# Mutating a minibinder against RuvC

The target is the bacterial crossover junction endodeoxyribonuclease RuvC.

Target sequence: MRIIGVDPGLVSCGVGIVDSLSNNKGHRDDIKFIHTEVIKPPKGDLSKRLLFLHDHLVDIIKRQNAIVMAIEDQFYGKNVQTAFKTGQARGAALLAAARCGLDTTLFPPARVKLAIVGNGRASKEQVRHMVGQILNLKQLPSSLDCSDALAVAICRAFTPNLVNSA

Starting binder sequence: EKYRRYEATFRFRGKELTIDFAVPEDDPDKPVEVKKGNYKIVVLFNDKDTDEDTAVFTLNIFYKDKDGRRRVRRRTVTAKKQ

All structures and outcomes here are predicted by computation, and none has been checked by experiment.

## N60D

Is the N60D mutant worse at binding than the parent sequence, the best design so far?

Prediction: Yes, much worse. Binder N60, on strand 5, hydrogen-bonds to the backbone of target V117 and rests against M130. The mutant cannot be placed reliably on the target. Aspartate is similar in size but cannot donate a hydrogen bond, and its charge is probably costly to bury here.

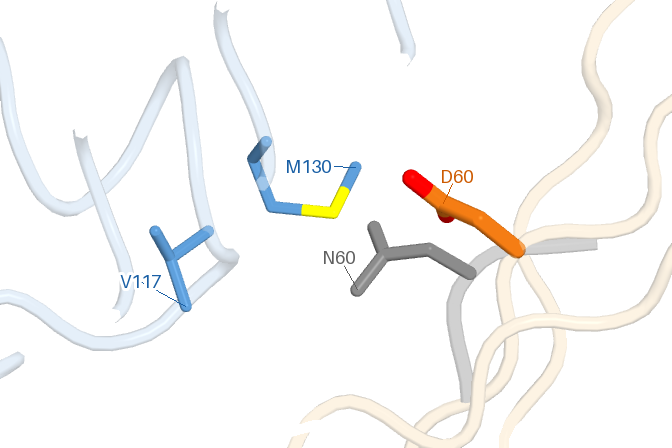
N60D beside target V117 and M130, with the old side chain gray, the new one orange and target residues blue. Dashes in these pictures mark polar contacts in a single prediction; some don't hold up in repeat predictions, and the text doesn't count them.

## K40A/N60V

What happens to affinity when K40A/N60V is introduced?

Prediction: It falls sharply, and no dependable complex emerges. Alanine cannot make the hydrogen bond from binder K40, on strand 4, to target Q133, and valine cannot make N60's bond to the V117 backbone. Either loss could be responsible.

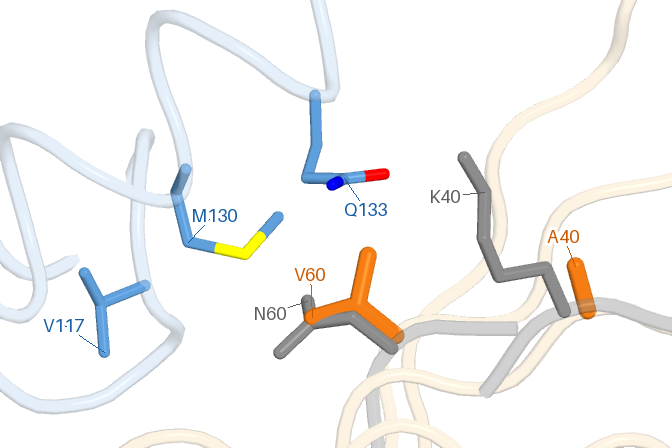
K40A/N60V with target V117, M130 and Q133.

## D29R/L44R

True or false: D29R/L44R changes binding very little.

Prediction: False; binding deteriorates greatly, and the binder's placement becomes uncertain. In the parent, binder loop residue D29 bonds through its backbone to target Q126, while L44 on strand 4 lies against V117, Q126 and M130. A long, charged arginine may suit that partly nonpolar patch poorly, though the charge reversal at 29 could also contribute.

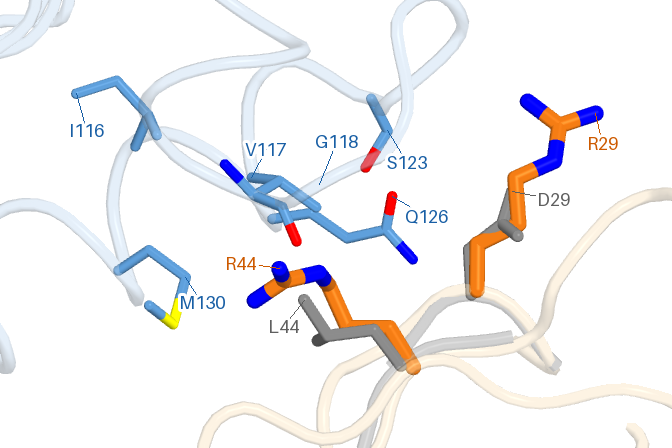
D29R/L44R laid onto the parent's pose, with target V117, S123, Q126 and M130.

## V72K

What does V72K do to the binder's affinity?

Prediction: It lowers it. Binder V72, on strand 6, only grazes target D29. Lysine reaches target I134 and makes a backbone hydrogen bond to D29, and binder R74 gains a bond to the target L114 backbone. However, binder F62 loses contact with I134, so lysine may be disturbing a useful nonpolar contact.

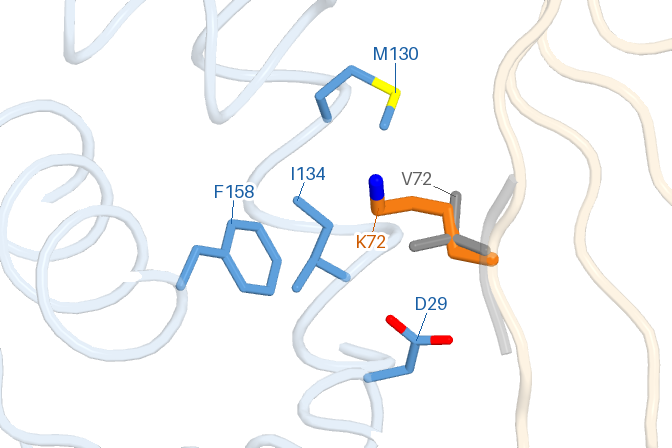
V72K with target D29, M130, I134 and F158.

## P31Q

Does the P31Q mutant bind less well than the parent sequence?

Prediction: Yes, it is worse. Binder loop residue P31 sits against target Q126 and H129. Glutamine keeps the H129 contact and bonds to the Q126 backbone, but binder E33 loses H129, and R74 trades its bond to the target V117 backbone for one to L114. The rigid proline may help hold its neighbors in place.

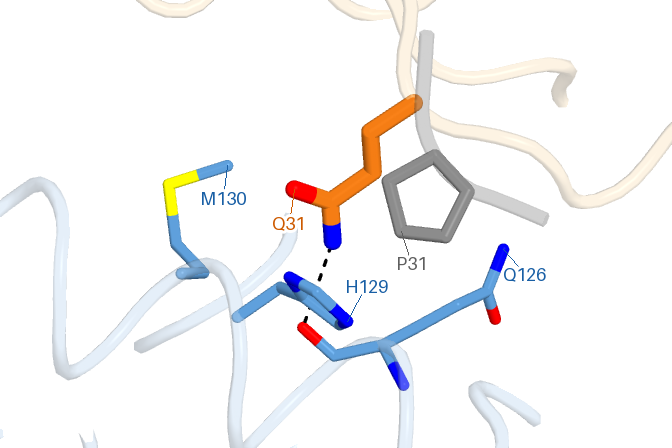
P31Q with target Q126, H129 and M130.

## E33K/D67E

How does affinity respond to E33K/D67E?

Prediction: It drops steeply, with no trustworthy bound arrangement. Binder E33, on strand 3, hydrogen-bonds to target H129 and Q133, whereas loop residue D67 only brushes target K25. Replacing an acceptor with a positively charged donor at 33 is the likelier cause, but the mutations are not tested separately.

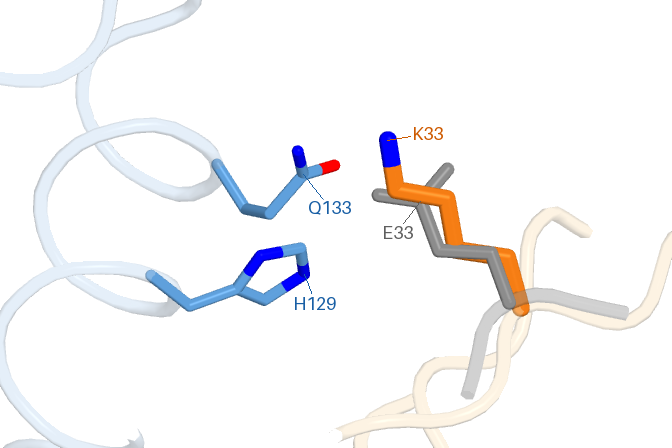
E33K with target H129 and Q133.

## F62D

True or false: F62D leaves binding much as it is.

Prediction: False; binding is far weaker, and the complex cannot be modelled convincingly. The ring of binder F62, on strand 5, covers target M130, Q133 and I134. Aspartate probably removes that cover while setting a charge against nonpolar side chains.

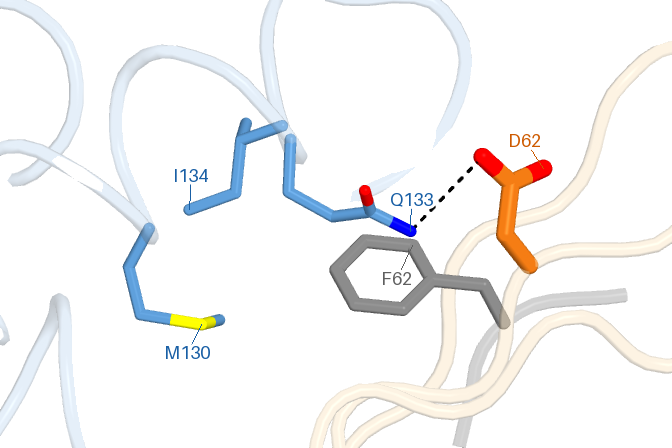
F62D with target M130, Q133 and I134.

## K40T/F62H

What effect does K40T/F62H have on affinity?

Prediction: It lowers it greatly, leaving the binder without a well-defined position. Threonine is probably too short to reach target Q133 as binder K40 does. Histidine keeps a ring at 62, but a smaller, more polar one for covering target M130 and I134. Either mutation may explain the loss.

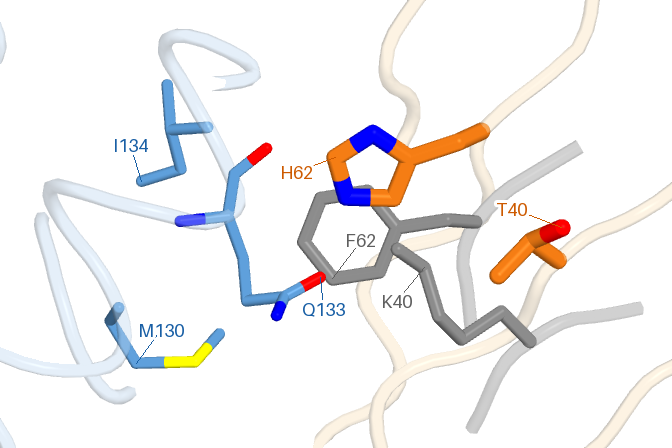
K40T/F62H with target M130, Q133 and I134.

## L44F

Is the L44F mutant a weaker binder than the parent sequence?

Prediction: No, it is better. Phenylalanine touches the same target residues as leucine, V117, Q126 and M130, and its broad ring may fit them more closely. Binder R74 stops leaning on V117 and bonds to the target L114 backbone, but that bond also appears with V72K and P31Q, so it is no guarantee of improvement. L44F joins the parent sequence.

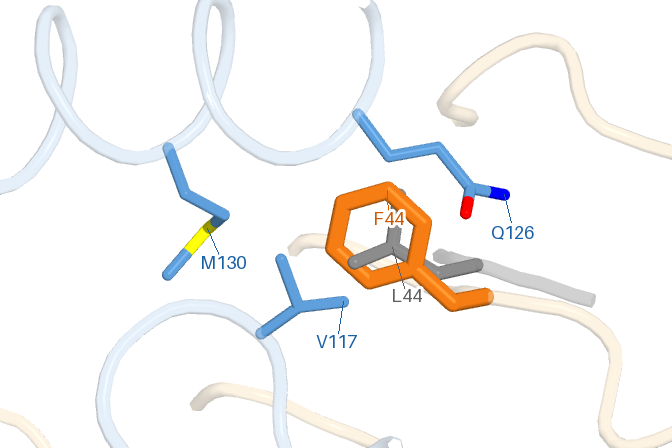
L44F with target V117, Q126 and M130.

## E33D/V56I

What happens to affinity with E33D/V56I?

Prediction: It holds about steady. The shorter aspartate at binder position 33 keeps the hydrogen bond to target H129 but loses Q133, while binder P31 picks up contact with target Q126. Neither residue at 56, on strand 5, touches the target consistently. The bond from 33 to Q133 seems dispensable here. Neither mutation is kept.

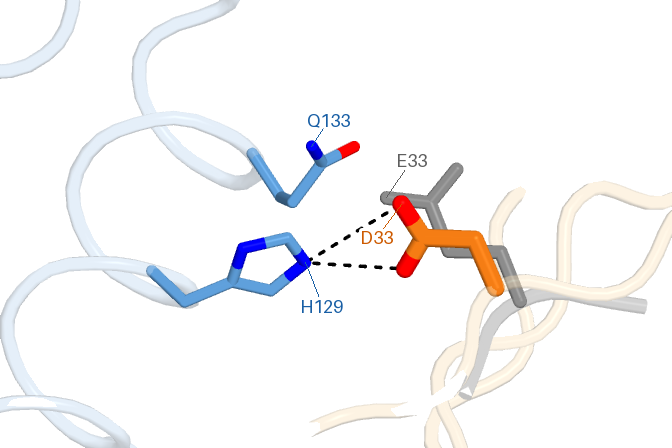
E33D with target H129 and Q133.

## N60Y

True or false: N60Y makes little difference to binding.

Prediction: False; binding worsens greatly, and no credible complex is found. Tyrosine is probably too bulky for the space beside target M130 where binder N60 bonds to the V117 backbone. Like aspartate and valine, it lacks asparagine's compact amide.

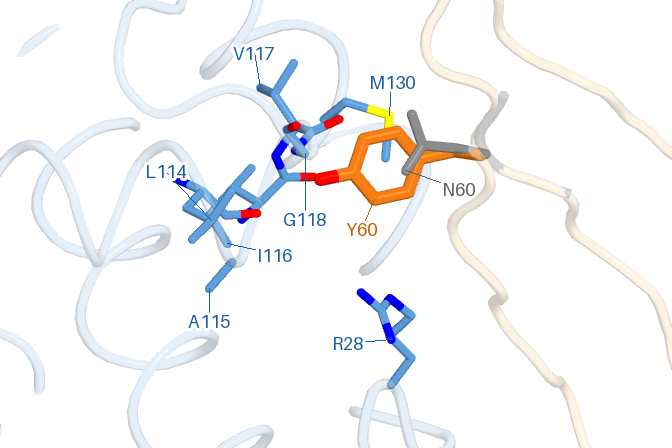
N60Y laid onto the parent's pose, with target L114 through G118, R28 and M130.

## F44N/F45Y

What does F44N/F45Y do to affinity?

Prediction: It raises it. Asparagine at binder position 44 keeps target V117 and Q126 but gives up M130. Its strand 4 neighbor F45 only skims target N119, whereas Y45 makes a backbone hydrogen bond to Q126.

Binder D29 and P31 gain contacts with target S123 and E125, respectively, although binder D27 nears the like-charged E125 and R70 stops resting on target D30. A small shift in how the binder sits may explain the gain, which cannot be assigned to either mutation alone. Both enter the parent sequence.

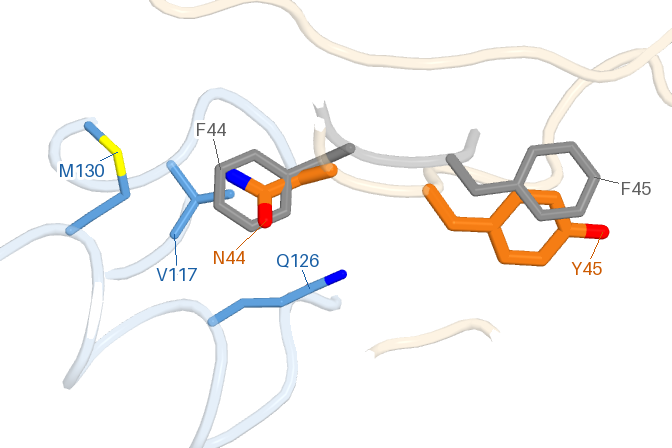
F44N/F45Y with target V117, Q126 and M130.

## R73P

Is the R73P mutant worse at binding than the parent sequence?

Prediction: Yes, it is worse. Binder R73, on strand 6, forms a salt bridge with target D29, while proline makes no lasting contact. Binder R70 also loses its bonds to the target Q133 and I134 backbone, and binder D29 its bond to Q126. New links from binder D47 to target R121 and from R69 to Q133 apparently do not compensate. Proline lacks a backbone NH and may distort the strand.

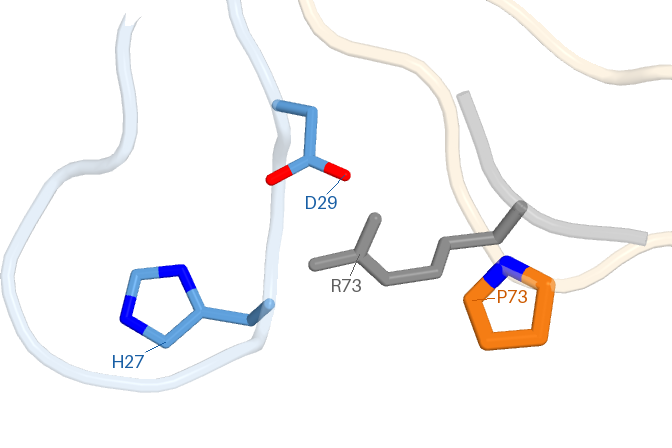
R73P with target H27 and D29.

## V72L

What becomes of affinity when V72L is introduced?

Prediction: It rises. Where valine only grazes target D29, leucine rests against target R28 and I134. Unlike lysine earlier, it adds nonpolar reach without costing binder F62 its I134 contact, which may explain the difference. The gain comes despite losing the bonds from binder R73 to target D29 and binder D29 to target Q126, along with R70's contact with target N136. V72L is carried forward.

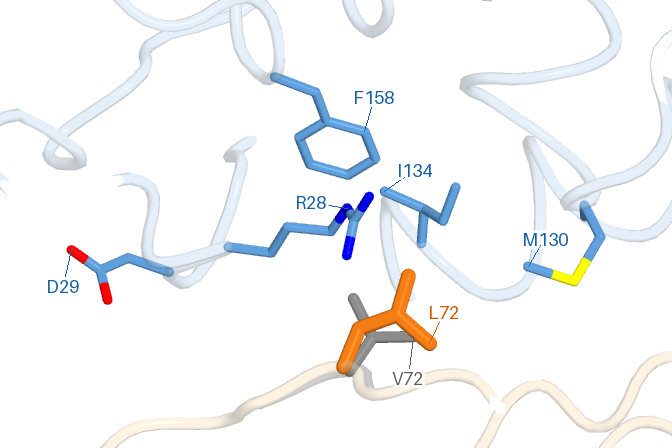
V72L with target R28, D29, M130, I134 and F158.

## R70F

True or false: R70F hardly alters binding.

Prediction: False; binding deteriorates greatly. Binder R70, on strand 6, hydrogen-bonds to the backbone of target Q133 and I134 and uses its own backbone to bond to target D30. Phenylalanine merely lies against target D29. Its ring cannot donate hydrogen bonds, which probably costs this strand an anchor.

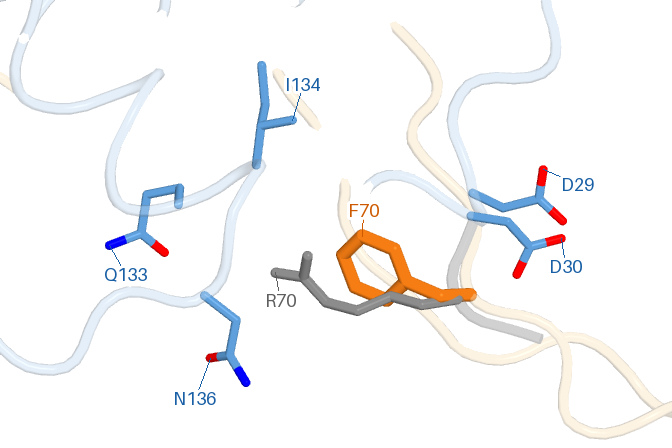
R70F with target D29, D30, Q133, I134 and N136.

## What RuvC wants from a binder

The best design carries L44N/F45Y/V72L. It is predicted to bind far better than the starting sequence, with a confidently modelled interface.

Final binder sequence: EKYRRYEATFRFRGKELTIDFAVPEDDPDKPVEVKKGNYKIVVNYNDKDTDEDTAVFTLNIFYKDKDGRRRLRRRTVTAKKQ

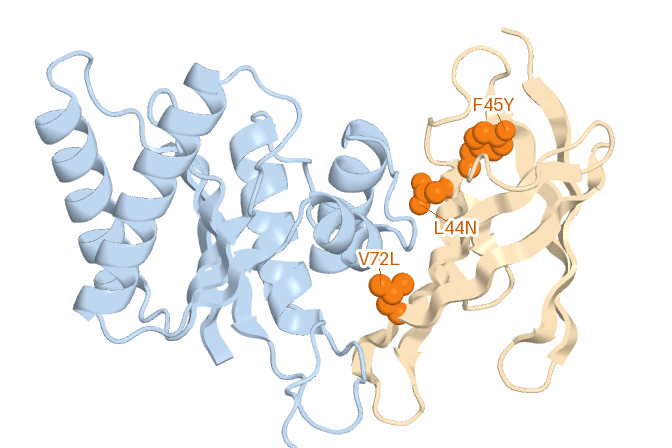
The final complex, with the target pale blue, the binder pale orange and side chains that differ from the start as orange spheres.

The predictions favor nonpolar cover for target M130 and I134, supplied by binder V42, F62 and L72. They also favor hydrogen-bond donors facing the target backbone: a compact amide at binder position 60 for V117, and arginine at 70 for Q133 and I134. Binder R74 similarly engages target L114 through I116, though it is never mutated.

Near target Q126 and H129, the models prefer proline at binder position 31 and accept either acidic residue at 33. Position 44 can be nonpolar or, alongside Y45, a small amide. K40 is worth keeping for its bond to target Q133, although it is only changed together with other residues.

The predictions argue against charge or bulk at binder position 60, charge at 62, lysine at 72, proline at 73 and phenylalanine at 70. Double mutants also cast suspicion on positive charge at 29, 33 and 44. A new hydrogen bond does not ensure better predicted binding, particularly when neighboring contacts are lost with it.